The binder covers a mostly helical surface of a bacterial chemoreceptor zinc-binding domain-containing protein, where glycines and hydrophobic side chains lie among lysines and arginines.

Target sequence: MLHSEEIKNTIGAHGIWKQRLRRAIESGNGDFTVDKIKVDHQCDFGKWLHSLSSDEKNSPHWHNIQQLHAKFHIEAARLFELATQGKQQEALDAMLIGGDFARLSGQLTMAMVKWKSTIT

Starting minibinder, 63 residues: MITAKEVIKMYKEKFGDELPDKAAEIIADFFENAEDEEDEELAEDAALEFLAENREELKKLKQ

Here is the predicted structure of the unmutated complex.
Amino acid sequence: MLHSEEIKNTIGAHGIWKQRLRRAIESGNGDFTVDKIKVDHQCDFGKWLHSLSSDEKNSPHWHNIQQLHAKFHIEAARLFELATQGKQQEALDAMLIGGDFARLSGQLTMAMVKWKSTIT
Amino acid sequence: MITAKEVIKMYKEKFGDELPDKAAEIIADFFENAEDEEDEELAEDAALEFLAENREELKKLKQ
Repeated sequence: MLHSEEIKNTIGAHGIWKQRLRRAIESGNGDFTVDKIKVDHQCDFGKWLHSLSSDEKNSPHWHNIQQLHAKFHIEAARLFELATQGKQQEALDAMLIGGDFARLSGQLTMAMVKWKSTIT
Repeated sequence: MITAKEVIKMYKEKFGDELPDKAAEIIADFFENAEDEEDEELAEDAALEFLAENREELKKLKQ
């Protein structure tokens, strides 16, 4: 299947990216800006997702994942903006288990796992 | 290099819970992009957080 390995890479890229963001919020600096975080197609996951063919983008899996990914980036940008406004602890608290950041990340990963399972 | 099996062990020690073997298969992909020790630490943290956040749904998976 042409995209099974790509989906594996994308799951890994998402996981690493969100932990880099968490570390940037924890340290008070990193190679992030609110404007870059908001745009879902600037990360490797997003670049991959938007590079797919018309046939691949016609999948309900693609649409679900695209929406989850976009929502995740909006939440990530909100949290990073809080950190840049001196509200670092508020951002970290919002990243705890049960918050929208963790929930959207988990939903996105589970959706990718489901999509991978349909590819042989 | 840390393995998906080691992360499952860390999860069990931290949360006192069992997860099916399928969970290990799922989190193995978190390490696909790990190119150095820092990436491996980030992947480990991401995998552990994923297990904790999604534990109820993961427990529904068949082994």

Every structure and outcome here reflects a computed view of the interface, not a laboratory measurement. Each mutant is made from, and compared with, the best binder so far, called the baseline.

Q: What happens on changing glutamate 49 to aspartate, where helix 3 forms salt bridges with target Lys18 and Arg22 and a hydrogen bond with Gln19?

A: The mutation is expected to help and joins the baseline. All three interactions persist, so the shorter side chain may hold the same charge in place with less flexibility.

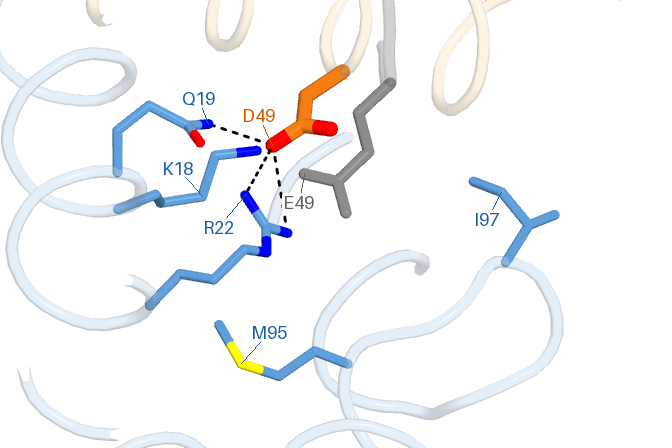
Glutamate 49 (gray) to aspartate (orange), with target Lys18, Gln19, Arg22, Met95 and Ile97 in blue. These views use one predicted model apiece and draw its polar contacts as dashes; the text follows the consensus of the predictions, so the two can differ.

Q: What about phenylalanine 15 to valine, at a helix 1 site with no stable target contact?

A: The calculation strongly disfavors it. Valine makes no lasting contact either, but the binder shifts on the target. The large ring may support the binder's own fold.

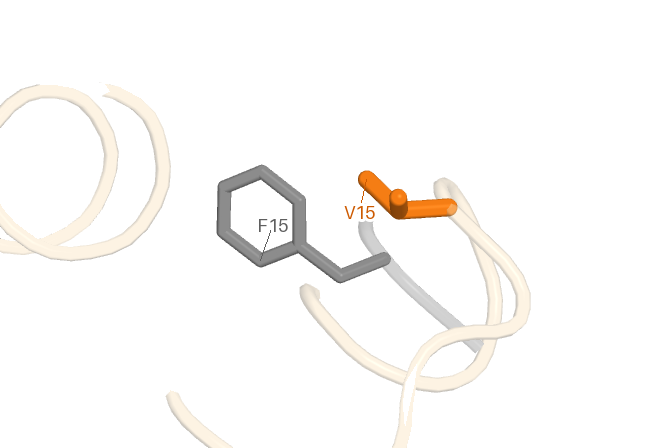
Phenylalanine 15 to valine, with no target residue close enough to show.

Q: How does leucine 61 to methionine fare, at a loop position with no regular target partner?

A: It is computed to be unfavorable. Methionine reaches target Met110, but the binder moves and its Glu53 loses a salt bridge to target Lys18. The added contact apparently does not repay the rearrangement.

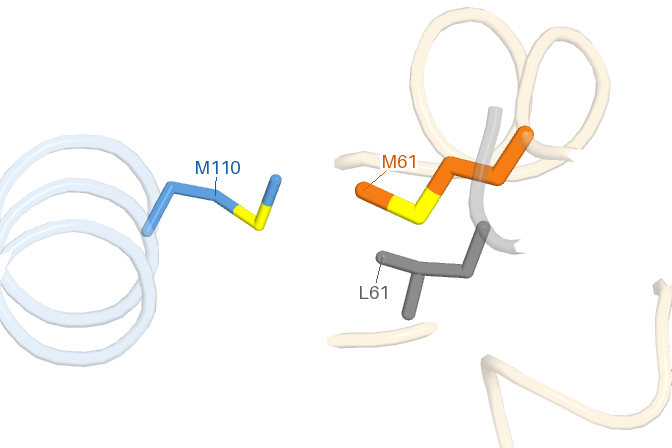
Leucine 61 to methionine, beside target Met110.

Q: What comes of pairing phenylalanine 30 to tryptophan with glutamate 53 to tryptophan? The phenylalanine rests on target Ile11, while the glutamate contacts target Lys18, Ala102 and Ser105.

A: The pair is expected to hurt greatly. The binder can no longer be placed reliably. The bulky rings may crowd the interface, though neither can be blamed alone.

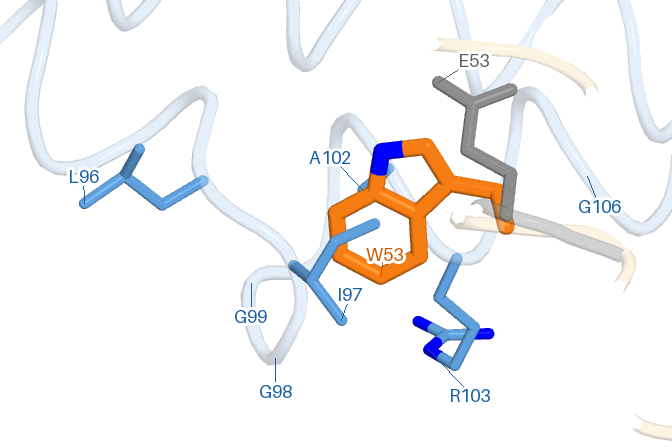
Glutamate 53 to tryptophan, overlaid on the baseline pose near target Ile97, Ala102 and Arg103.

Q: And phenylalanine 30 to alanine, at that same contact with target Ile11?

A: This is expected to reduce affinity sharply. Alanine still touches Ile11, but binder Asp49 loses its bridge to target Lys18, and binder Phe50 leaves target Thr109. A methyl group probably fills too little space to preserve the surrounding fit.

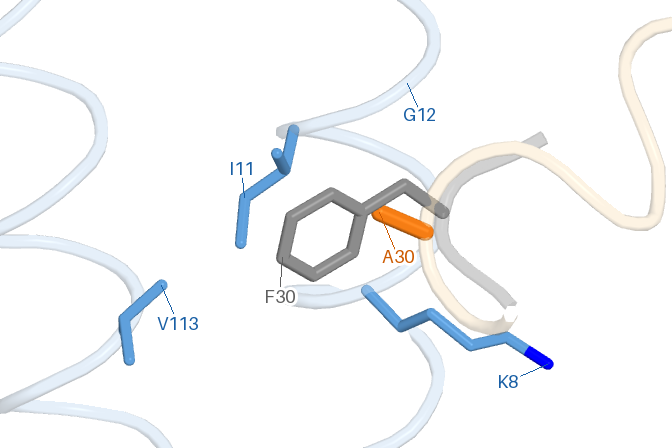
Phenylalanine 30 to alanine, with target Lys8, Ile11, Gly12 and Val113.

Q: What follows from aspartate 39 to glutamine, where the baseline has a salt bridge to target Arg23?

A: The calculation disfavors it. Neutral glutamine only grazes target Ile16 and Arg20, suggesting that this arginine-rich edge prefers a negative partner.

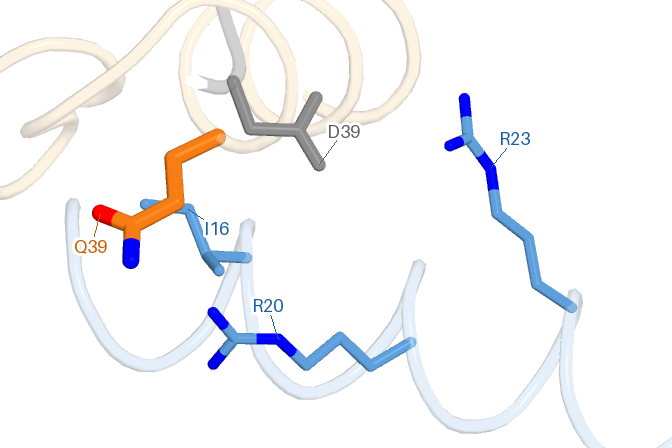
Aspartate 39 to glutamine, near target Ile16, Arg20 and Arg23.

Q: How about aspartate 29 to threonine with leucine 42 to isoleucine? The aspartate meets target Lys8 through packing and a backbone hydrogen bond, and the leucine nestles among target Ile16, Gln19, Arg20 and Arg23.

A: This mutant is computed to be highly unfavorable, and its placement is uncertain. Both new side chains branch next to the backbone, which tends to suit helices poorly, so either could contribute.

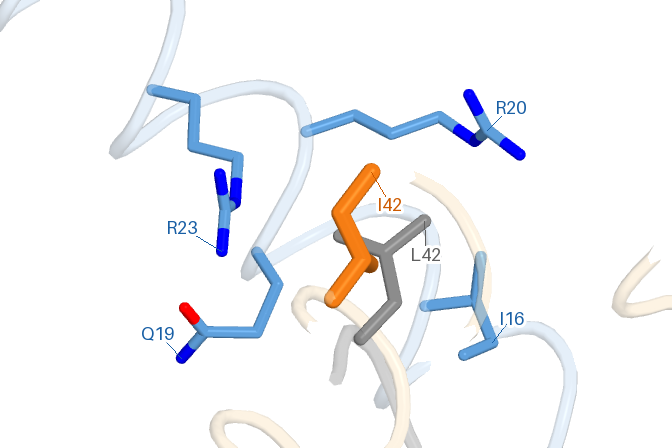
Leucine 42 to isoleucine, among target Ile16, Gln19, Arg20 and Arg23.

Q: What of glutamate 41 to tyrosine with leucine 42 to phenylalanine, changing a salt-bridge partner of target Arg23 and the leucine packed beside it?

A: Together they are strongly disfavored by the calculation. Phenylalanine keeps the leucine's partners, while tyrosine finds no stable one. The lost charge pair, the added bulk or both may be responsible.

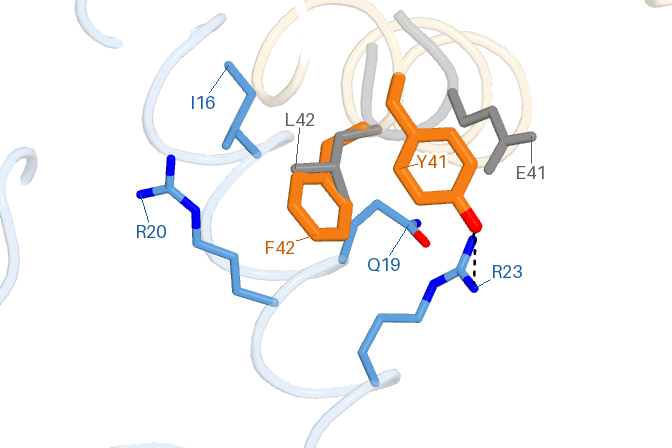
Glutamate 41 to tyrosine and leucine 42 to phenylalanine, with target Ile16, Gln19, Arg20 and Arg23.

Q: Suppose leucine 42 to isoleucine comes with asparagine 54 to glycine? The leucine sits in the target's Ile16 patch, and the asparagine hydrogen-bonds to target Thr109 and touches Met110.

A: A large drop in affinity is expected. The binder shifts, isoleucine retains only Ile16, and glycine holds no target contact. Reduced packing at either site could explain the result.

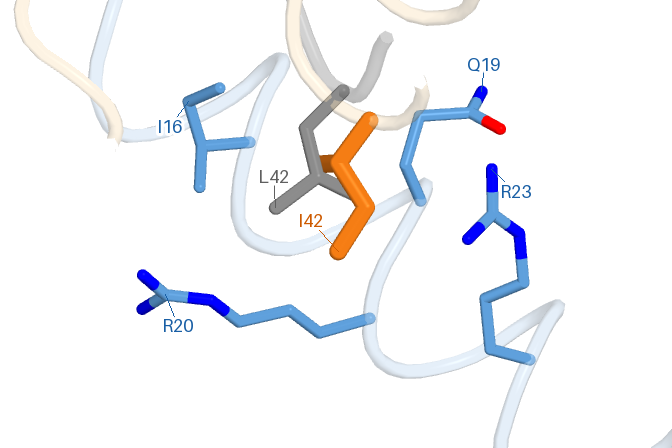
Leucine 42 to isoleucine, facing target Ile16, Gln19, Arg20 and Arg23.

Q: What about leucine 42 to serine with aspartate 45 to glutamine? Both original residues lie against target Gln19, and the aspartate also pairs with target Arg23.

A: They are expected to hurt considerably. Serine touches target Ile16 and Gln19 and hydrogen-bonds to Arg23 but loses Arg20, while glutamine keeps only Gln19. The hydrogen bond probably cannot replace both hydrophobic bulk and a salt bridge.

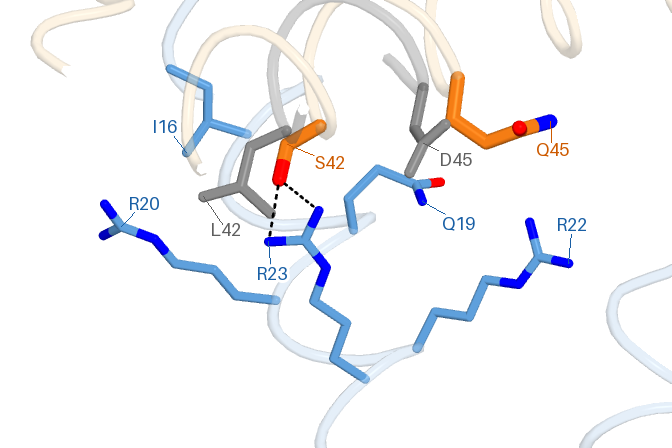
Leucine 42 to serine and aspartate 45 to glutamine, near target Ile16, Gln19, Arg20 and Arg23.

Q: How does leucine 42 to glutamate fare with alanine 52 to isoleucine, at contacts with the target's Ile16 patch and Ile97, respectively?

A: The combination is computed to be very unfavorable, with no dependable binding arrangement. Despite nearby arginines, partly burying a glutamate may be costly, or the isoleucine may lack room.

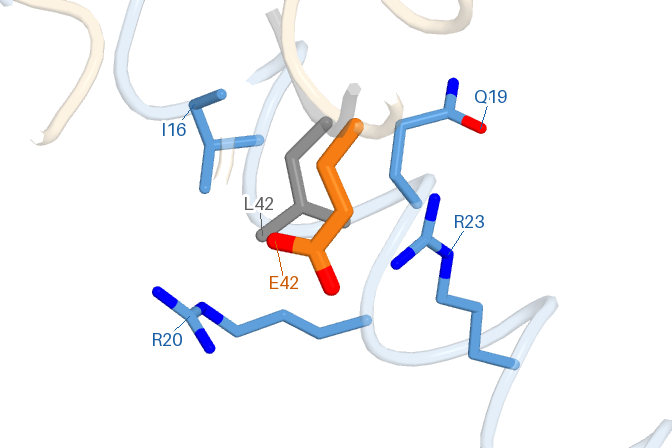
Leucine 42 to glutamate, overlaid on the baseline pose by target Ile16, Gln19, Arg20 and Arg23.

Q: What does alanine 46 to glutamine do, where helix 3 lies against target Gly15?

A: It is expected to reduce affinity greatly, and the binder's position becomes unclear. Glycine lets a neighboring helix approach closely, probably leaving too little space for glutamine.

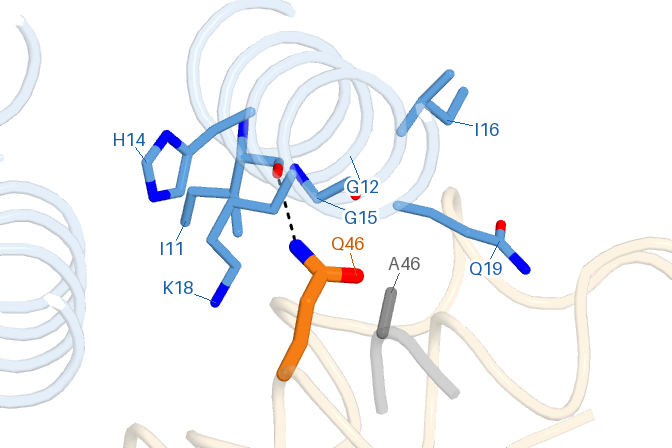
Alanine 46 to glutamine, opposite target Gly15 and its neighbors.

Q: And phenylalanine 30 to leucine with asparagine 54 to phenylalanine, where the first residue touches target Ile11 and the second target Thr109 and Met110?

A: The calculation heavily disfavors this mutant. Leucine meets target Val113 instead of Ile11, and the new phenylalanine keeps Met110 but cannot hydrogen-bond through its ring to Thr109. Either loss may matter.

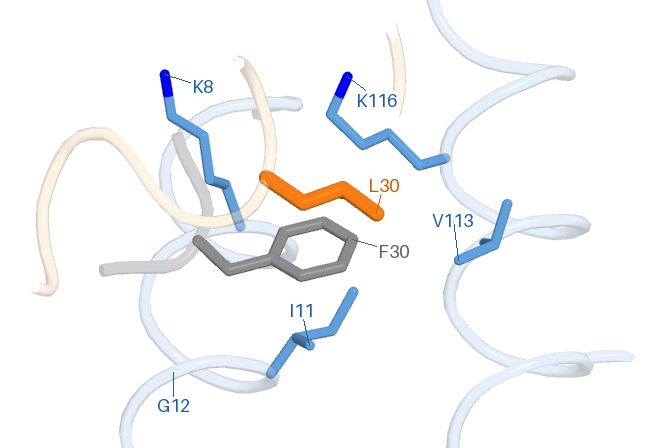
Phenylalanine 30 to leucine, near target Lys8, Ile11 and Val113.

Q: What is the effect of alanine 4 to valine, in helix 1 and without a persistent target contact?

A: It is expected to hurt. Valine gains no target partner, yet the binder repositions and its Glu32 loses a salt bridge to target Lys8. The cause may be indirect, through packing within the binder.

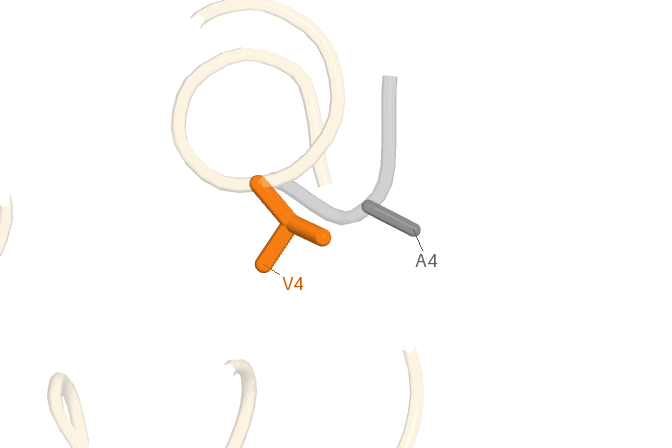
Alanine 4 to valine, with no target residue in range.

Q: How about glutamate 53 to phenylalanine? The glutamate bridges to target Lys18, leans on Ala102 and hydrogen-bonds to Ser105.

A: The mutation is computed to be strongly unfavorable, and no trustworthy placement emerges. The ring can make neither polar interaction and may also be too large.

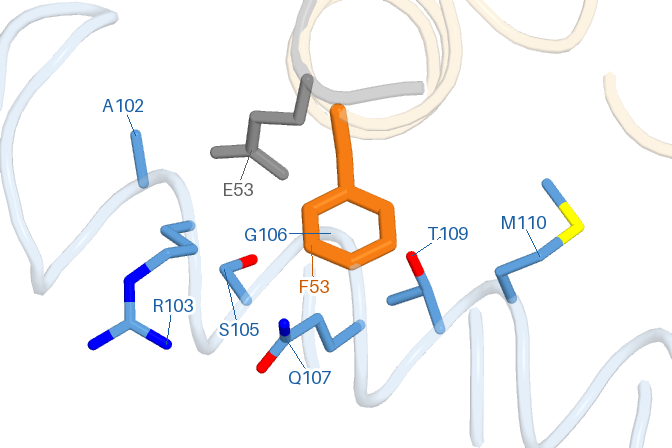
Glutamate 53 to phenylalanine, overlaid on the baseline pose near target Ala102, Ser105 and Gly106.

Q: What happens with glutamate 32 to aspartate, in a loop that pairs with target Lys8 but lies near negatively charged target Glu5?

A: It is expected to hurt substantially. Aspartate keeps the salt bridge and avoids the like charge, although binder Asp29 loses its backbone hydrogen bond to Lys8. These contacts do not explain so large an effect.

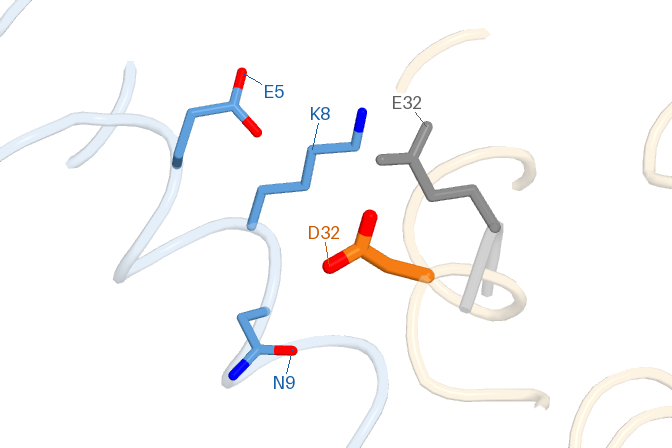
Glutamate 32 to aspartate, with target Glu5, Lys8 and Asn9.

Q: What if glutamate 32 to aspartate is joined by glutamate 53 to isoleucine, changing salt-bridge partners of target Lys8 and Lys18?

A: The calculation disfavors the pair. Aspartate retains Lys8, and isoleucine settles against target Ile97 and Ala102, while other helix 3 contacts disappear. The penalty is milder than for the aspartate alone, so the new hydrophobic packing may partly compensate.

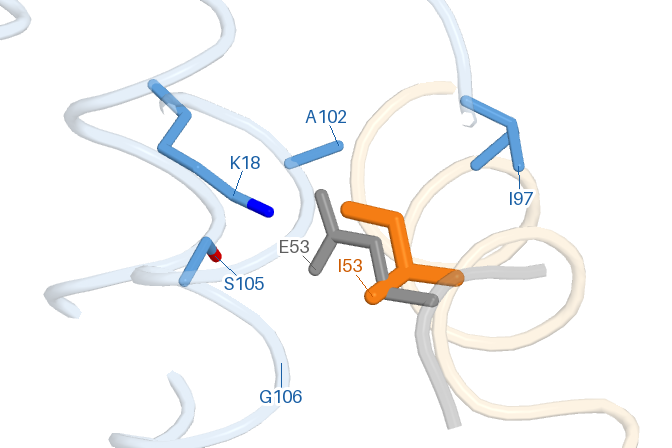
Glutamate 53 to isoleucine, near target Lys18, Ile97, Ala102 and Ser105.

Q: What of phenylalanine 50 to leucine with lysine 60 to glutamate? The phenylalanine rests on target Thr109, while the lysine, in helix 4, has no lasting target contact.

A: The pair is expected to enhance affinity, and both mutations enter the baseline. Leucine keeps Thr109, glutamate stays without a target partner, and binder Asn54 gains a hydrogen bond to the backbone of target Gly106. Binder Glu41 and Asp49 lose their bridges to target Arg23 and Lys18, respectively, and binder Asp29 loses its hydrogen bond to target Lys8. Leucine may allow a closer fit, or the extra negative charge may suit this basic surface, but the effects cannot be separated.

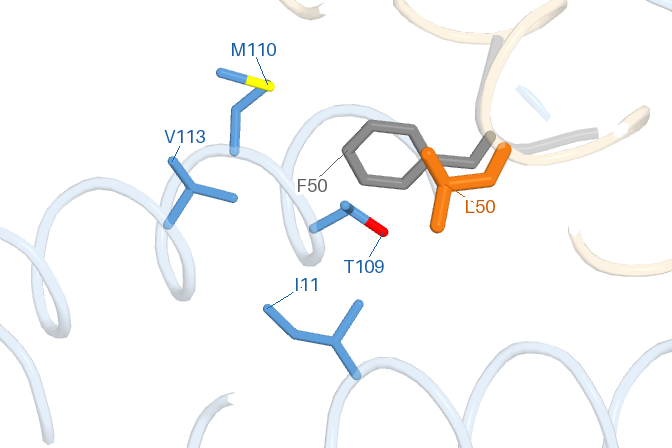
Phenylalanine 50 to leucine, with target Ile11, Thr109, Met110 and Val113.

Q: How does asparagine 54 to isoleucine fare with glutamate 57 to methionine? Both original residues touch target Met110, and the asparagine also bonds to the backbone of target Gly106.

A: This mutant is computed to be far less favorable, and the model cannot settle on how it docks. Isoleucine cannot supply the side-chain hydrogen bond, a plausible cause, though methionine may contribute too.

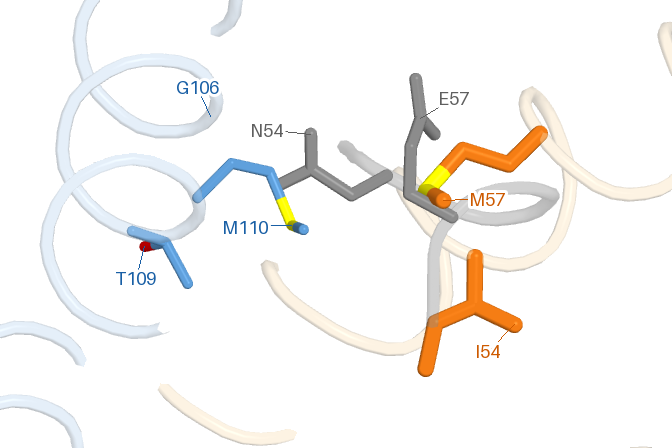
Asparagine 54 to isoleucine and glutamate 57 to methionine, overlaid on the baseline pose by target Gly106, Thr109 and Met110.

The best design overall carries glutamate 49 to aspartate, phenylalanine 50 to leucine and lysine 60 to glutamate. The calculation strongly favors it over the start and predicts its interface with confidence.

Final sequence: MITAKEVIKMYKEKFGDELPDKAAEIIADFFENAEDEEDEELAEDAALDLLAENREELKELKQ

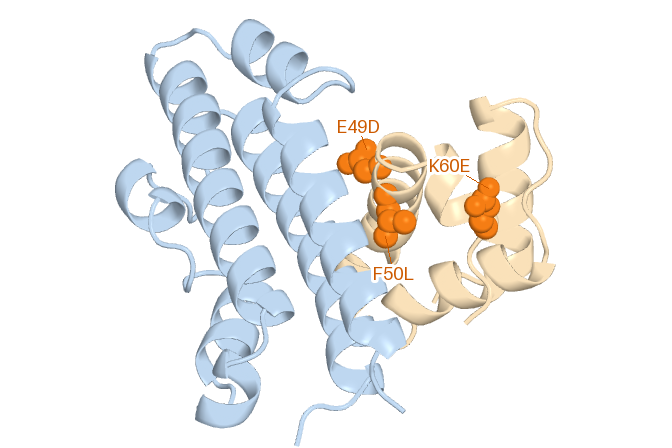
The final complex, with the target pale blue, the binder pale orange and the mutated side chains as orange spheres.

Against this target, the predictions favor a closely fitted hydrophobic center. Binder Phe30 and Phe31 cover target Ile11, Gly12 and Ile16, binder Leu42 lies among target Ile16, Gln19, Arg20 and Arg23, and the small binder Ala46 faces target Gly15. Binder Leu50 on target Thr109 is favored in company with binder Glu60.

Around that center, they favor acidic and polar binder side chains: Glu32 by target Lys8, Glu38 and Asp39 by target Arg20, Asp49 by target Gln19, Glu53 by target Lys18 and Ser105, and Asn54 by target Gly106. Length matters as well as charge, with aspartate preferred at binder position 49 and glutamate at 32.

The predictions argue against enlarging binder Ala46, shrinking Phe30, neutralizing Asp39 or putting an aromatic ring at 53. Every replacement of binder Leu42 is also disfavored, though always alongside another mutation. Binder Ala4, Phe15 and Leu61 deserve care too, since changes away from the interface can shift the whole modelled fit.